The target was a thioredoxin domain-containing protein from Chlorobiales.

Target sequence: MLKIGDVAPEFELDSTDGTKVKLSDFRGKKNVLLSFYPLDFTPVCTAQNCSYSQDLSGFEQYDTVVLPISADSKFAHAAFREKYAMTHHLLSDLHRSAIKSYDVLFEPLNVSKRAYFLIGKDGLLKWMHIENELKDSRTNEELLNAVKSHVN

Starting minibinder sequence: MSRRKRRIFERMMRYMEDRRDELSELFGGADPYMRYRILEQLFENILDAVIEELEEEEDDEEDLEEEIEEIREENRGEFIKFMFKALDQ

Structure prediction before any mutation:
């Protein structure tokens, strides 16, 4: 289990922007809020991702990029992003490598739990939260407060 | 349908039924479009899990890849419609 102050596990995942994104791409440049979620097109995941698109400037105020991650394929992500007109990109963890290294696998359905990891520019875990149930989520206000409180 | 394909299909149905409560949580409030998209994504998840189980249980040398692709191409729609009806409230 990860704890605050640990070096955040590295990943390299397909993005809806057509590139592969590594956590280390942001080292020294941006804080990263990883937003793990269960499955594209589900109502809670849809509402959450749409809210990120509407509030990206709030996260940018704290030099923070939001990276939503699920085990859906990059093609599912592309359709999901297009259907709901999202303005941010989604990361595909098809093989659950990041989901497993962050210890957020929901084993019964082989999908991610809903969870958040705030990683500083130094690559260290600053804050985290894992929801108890798939239907639970945090609001953008709650996430922005966590970012404000834990990065400078 | 081959004996192996039927076994895969039956295990997928059982996998879904054993996890009905968890699946229903994902669908809460979903409109028909969302429900079909969710089932399309879950179809692959469930198929992968069943294949992994069969590979552990059988030292079978036969190539599963061809039958898996056939299930994806020929049986996906039937299975998704079954899943959709089974999860209907």

All structures and binding outcomes here were predicted by computation, and none was measured.

The first candidate carried Arg19Asn in the binder's first helix, where arginine hydrogen-bonded to the backbone of target Pro108 and lay against Leu109. The model judged it far less likely to bind than the starting design. No reliable bound structure emerged, suggesting that this version of the interface depended on arginine's reach.

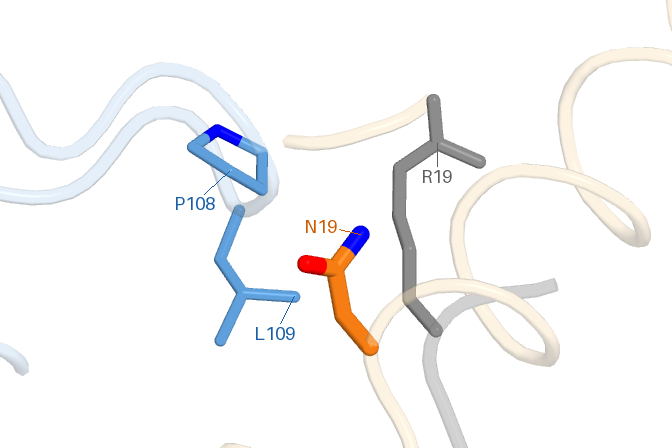
Arg19Asn, with the old side chain in gray, the new one in orange, and target Pro108 and Leu109 in blue. In every panel, a dashed line is a polar contact in that particular model; the text follows the consensus of the predictions, so the two can differ.

Leu26Ile changed a first-helix leucine nestled among target Pro38, Thr42, Leu109 and Leu134. Binding was predicted to be less likely than for the incumbent, the best design so far. Isoleucine kept only Leu109 and Leu134, although binder Arg19 gained packing against target Pro108. Branching nearer the backbone probably fitted this hydrophobic patch less well.

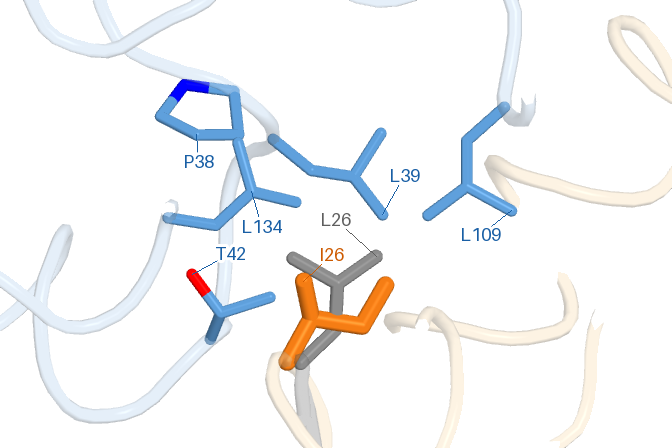
Leu26Ile among target Pro38, Thr42, Leu109 and Leu134.

The next candidate combined Leu26Glu at that patch, Ala30Ile in the loop touching target Pro43, and Gln41Arg in the second helix, where glutamine met target Leu39 and hydrogen-bonded to Asp72. Its modelled chance of binding fell sharply, and its placement was uncertain. Burying a charge at position 26 was a plausible cause, though the edits were not separated.

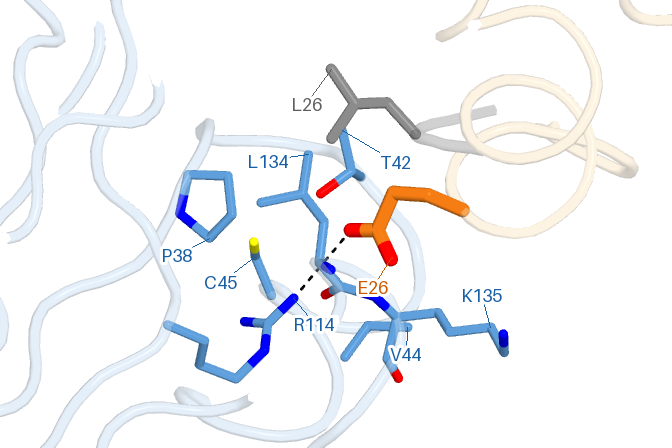
Leu26Glu near target Pro38, Thr42 and Leu134.

Gly29Ser, Arg37Glu and Ile38Phe came together. The loop glycine grazed target Pro43; in the second helix, Arg37 and Ile38 rested on target Phe41, with Ile38 also reaching Thr42. This candidate was much less likely to bind, by the model, and yielded no dependable complex. Charge reversal, aromatic bulk or an altered loop could each have been responsible.

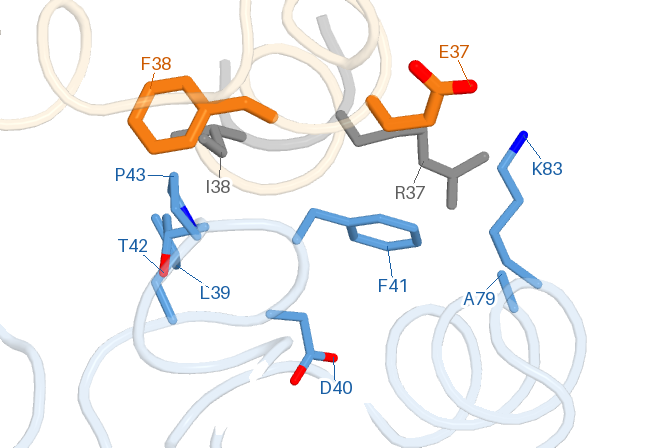
Ile38Phe and Arg37Glu beside target Phe41, Thr42 and Lys83.

Arg37Met changed the same neighbour of target Phe41, alongside Ile8Val and Asp88Asn at first- and third-helix sites without lasting target contacts. The model made binding far less likely and could not settle on an arrangement. Suspicion fell on losing the positive charge at position 37, but the other edits might have affected the fold.

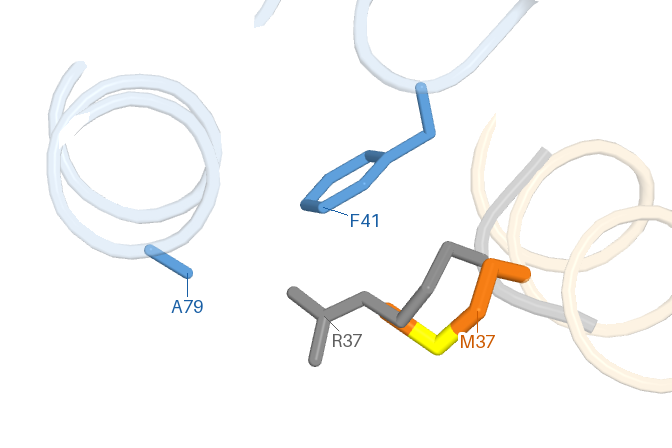
Arg37Met with target Phe41 and Ala79.

Gly29Ala, on its own, added a methyl group where the binder's loop brushed target Pro43. Predicted binding became much less likely, with no trustworthy structure to inspect. So light a contact explained little; perhaps the loop needed a backbone shape that glycine adopts most easily.

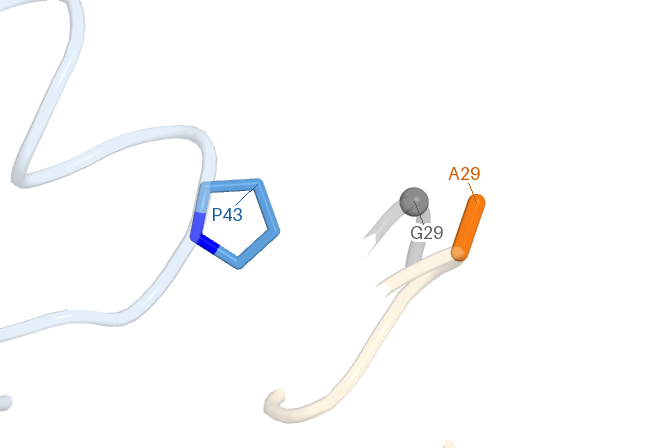
Gly29Ala next to target Pro43.

Arg19Tyr put an aromatic ring in place of the arginine that reached target Pro108 and Leu109. By the model, the candidate was far less likely to bind, leaving the starting design as the incumbent. It could not be placed reliably, possibly because a rigid ring could not reproduce arginine's contacts in this setting.

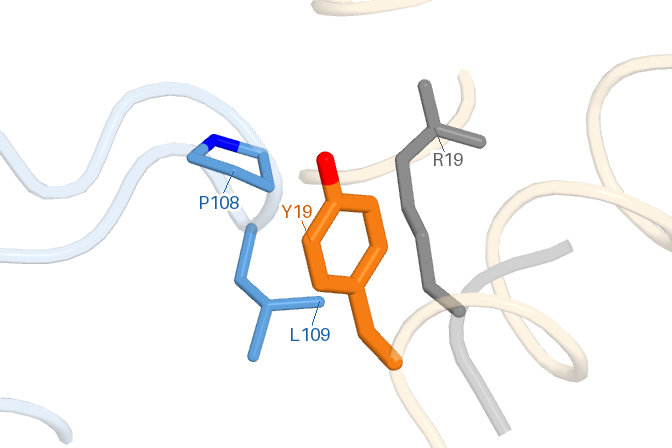
Arg19Tyr beside target Pro108 and Leu109.

Another candidate joined Tyr15Ala and Phe27Val in the first helix with Met34Asp in the second. Tyr15 had hydrogen-bonded to the backbone of target Pro108, Phe27 had no persistent contact, and Met34 had leaned on target Pro43 and Thr46. The model found it more likely to bind, and all three edits passed into the new incumbent. Ala15 made no regular contact and Val27 skimmed target Pro43, while Asp34 packed against target Phe41 and Tyr84, hydrogen-bonded to Tyr84 and formed a salt bridge with Lys83.

Elsewhere, binder Asp31 also paired with target Lys83, and binder Asn45 gained a backbone hydrogen bond to target Asn110. Binder Glu22 let go of target Phe106 and Leu109, and binder Glu25 lost its hydrogen bond to target Leu134. The polar network around Lys83 plausibly outweighed these losses, though no single edit could be credited.

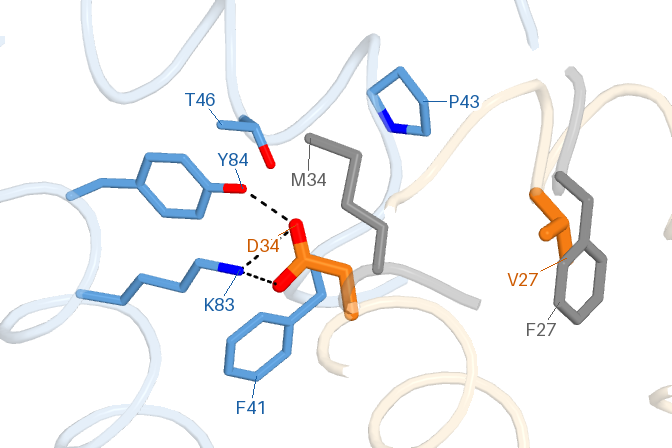
Met34Asp and Phe27Val with target Phe41, Pro43, Lys83 and Tyr84.

Ala30Val, Gln41Val and Ile46Leu were made on that incumbent. Ala30 had touched target Pro43, Gln41 target Leu39 and Asp72, and second-helix Ile46 target Leu109. The computed likelihood of binding dropped steeply, and no convincing complex formed. Valine at 41 may have deprived Asp72 of a polar partner, or valine at 30 may have crowded the loop.

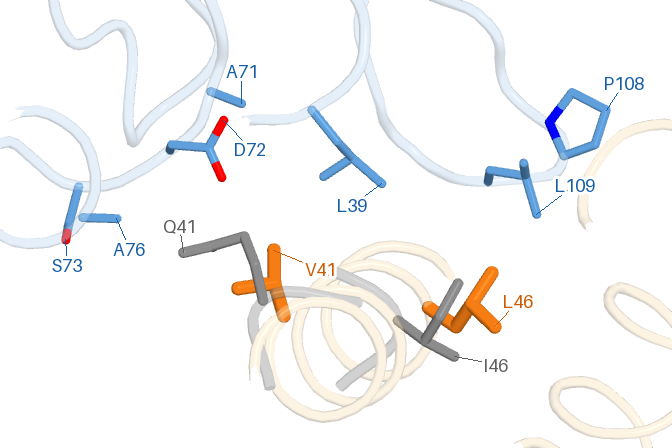
Gln41Val and Ile46Leu near target Leu39, Asp72 and Leu109.

Gln41Lys and Ile46Leu revisited two of those sites, together with Asp48Glu at a second-helix salt bridge to target Arg96. This combination was less likely to bind, according to the model. Lys41 kept target Leu39 and formed a salt bridge with Asp72, and the other edited residues kept their partners. However, binder Tyr33 came away from target Phe41 and Lys83, binder Asp34 lost its packing against target Tyr84, and binder Arg37 sat near the similarly charged Lys83. Those disturbances probably cost more than the new bridge supplied.

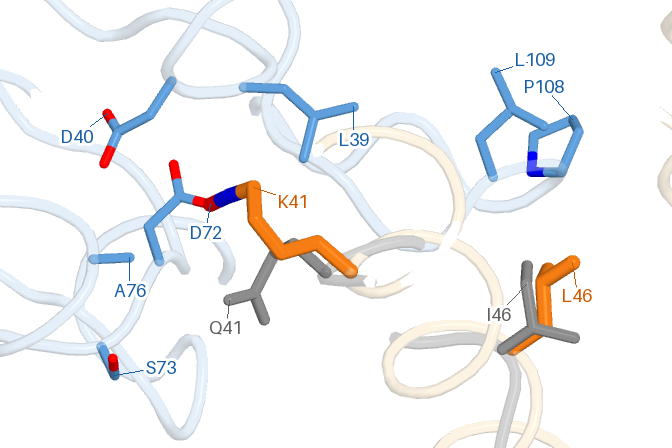
Gln41Lys and Ile46Leu with target Leu39, Asp72 and Leu109.

Glu25Asp, Asp31Gln and Ile38Met followed. First-helix Glu25 had paired with target Lys135 while lying near Glu133, loop residue Asp31 had paired with target Lys83, and Ile38 had contacted target Phe41 and Thr42. The model rated binding less likely. Asp25 kept the same neighbours and Met38 added target Leu39, but Gln31 scarcely reached Lys83. Binder Glu22 regained target Phe106, while binder Asp48 lost target Arg96. The broken salt bridges seemed to matter more than the added packing.

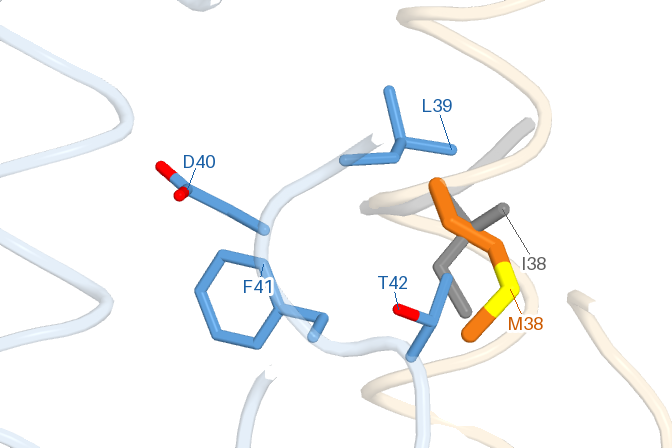
Ile38Met against target Leu39, Phe41 and Thr42.

Glu22Ile replaced a first-helix glutamate that had no consistent target contact in the incumbent. The candidate was predicted to be more likely to bind and became the incumbent. Ile22 settled against target Phe106, and binder Arg19 gained a hydrogen bond to the backbone of target Pro108. A hydrophobic side chain presumably suited the aromatic ring better than a carboxylate did.

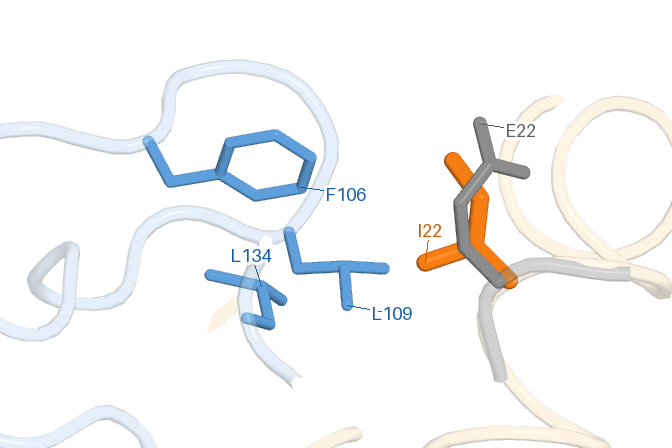
Glu22Ile near target Phe106, Leu109 and Leu134.

Ala15Arg lengthened a first-helix residue that had no stable hold on the target. The modelled chance of binding stayed about the same, and the edit was not kept. Arg15 formed a salt bridge with target Glu107 and hydrogen-bonded to the backbones of Glu107 and Pro108, while binder Met16 reached target Leu109. These gains were apparently offset: binder Arg19 lost its hydrogen bond, both it and binder Leu23 left Leu109, and binder Glu53 approached the similarly charged Glu107.

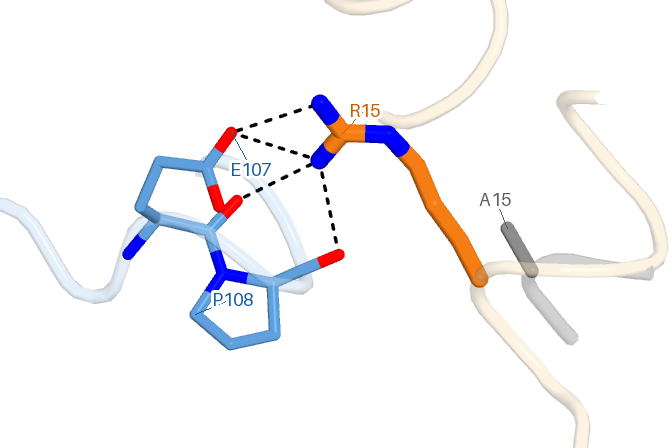
Ala15Arg beside target Glu107 and Pro108.

Arg19Asn was then tried on the current incumbent, whose arginine hydrogen-bonded to target Pro108 and lay against both it and Leu109. By the model, this candidate was about as likely to bind, so arginine stayed. Asn19 touched only Leu109, and binder Leu26 lost target Thr42. An edit that had been very costly in the starting design was now tolerated, perhaps because contacts acquired since then shared the load.

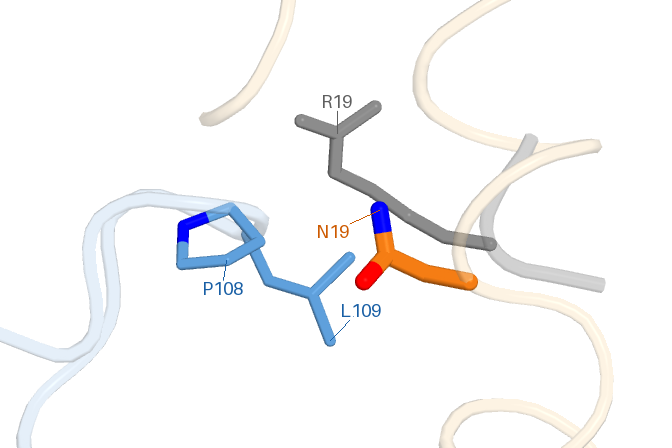
Arg19Asn with target Pro108 and Leu109.

Arg37Lys, Ala49Leu and Glu52Gln altered second-helix residues that had, respectively, rested on target Phe41, touched Asn110 and formed a salt bridge with Lys100. The predicted likelihood of binding hardly moved, and the incumbent stood. Lys37 and Leu49 kept their partners, while Gln52 traded its bridge for a glancing contact with Asn110. Target Leu109 gained binder Ile22 but lost binder Ile46, binder Asn45 switched a hydrogen bond from target Asn110 to Leu109, and binder Arg19 lost packing against target Pro108. These exchanges probably cancelled out.

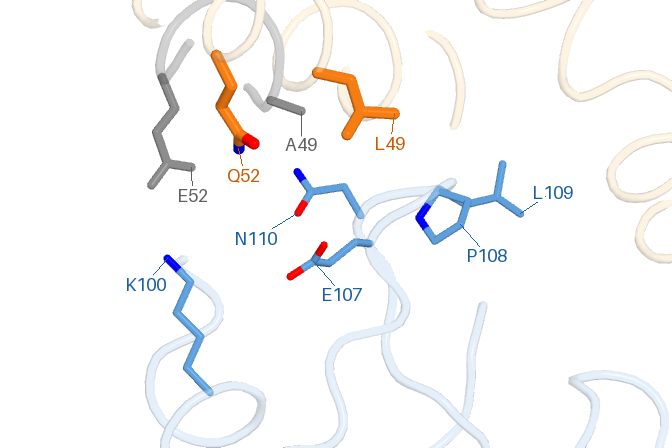
Ala49Leu and Glu52Gln near target Lys100 and Asn110.

Leu23Ile reshaped a first-helix side chain lying against target Leu109. The model saw binding as roughly equally likely, and leucine was retained. Ile23 held the same contact, which binder Ile22 now shared, suggesting that either hydrophobic shape fitted here.

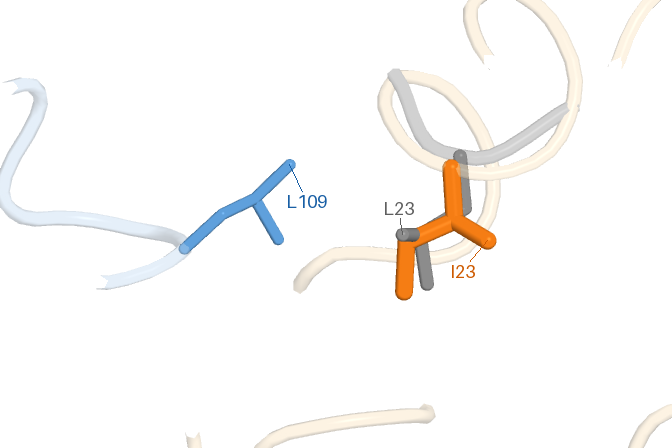
Leu23Ile against target Leu109.

The best design overall carried Tyr15Ala, Glu22Ile, Phe27Val and Met34Asp. By the model, it was far more likely to bind than the start, and its interface was predicted with confidence.

Final sequence: MSRRKRRIFERMMRAMEDRRDILSELVGGADPYDRYRILEQLFENILDAVIEELEEEEDDEEDLEEEIEEIREENRGEFIKFMFKALDQ

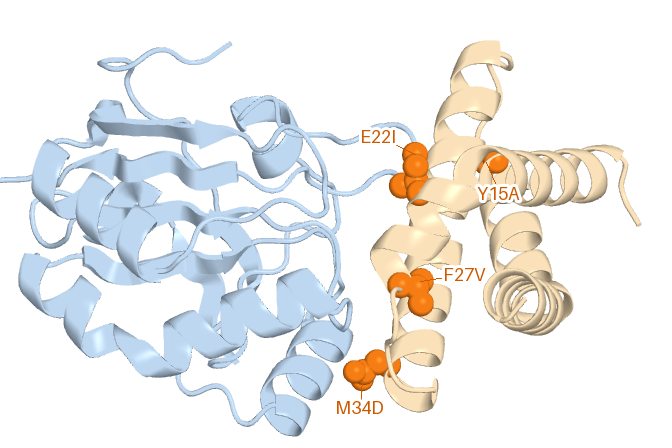
The final complex, with the target pale blue, the binder pale orange and side chains that differ from the start as orange spheres.

Against this target, the predictions favored a hydrophobic face on the binder's first helix: isoleucine at 22 for target Phe106, leucine or isoleucine at 23 for Leu109, and leucine at 26 for Thr42 and Leu134. Binder Arg19 reached the backbone of target Pro108, though it mattered less in the improved interface. On the second helix, Tyr33, Ile38 and a long, positive residue at 37 covered target Phe41, while binder Leu42 met target Leu39.

Around that packing, the predictions favored matched polar groups: aspartates at binder positions 31 and 34 for target Lys83, the latter also bonding to Tyr84; glutamine at 41 for target Asp72; and asparagine at 45 with an acid at 48 for target Arg96. Single edits argued against alanine at 29 and isoleucine at 26. Combined edits warned, less conclusively, against adding a charge at 26, removing the charge at 31 or 37, and replacing binder Gln41. New contacts did not reliably make predicted binding more likely when they displaced existing ones.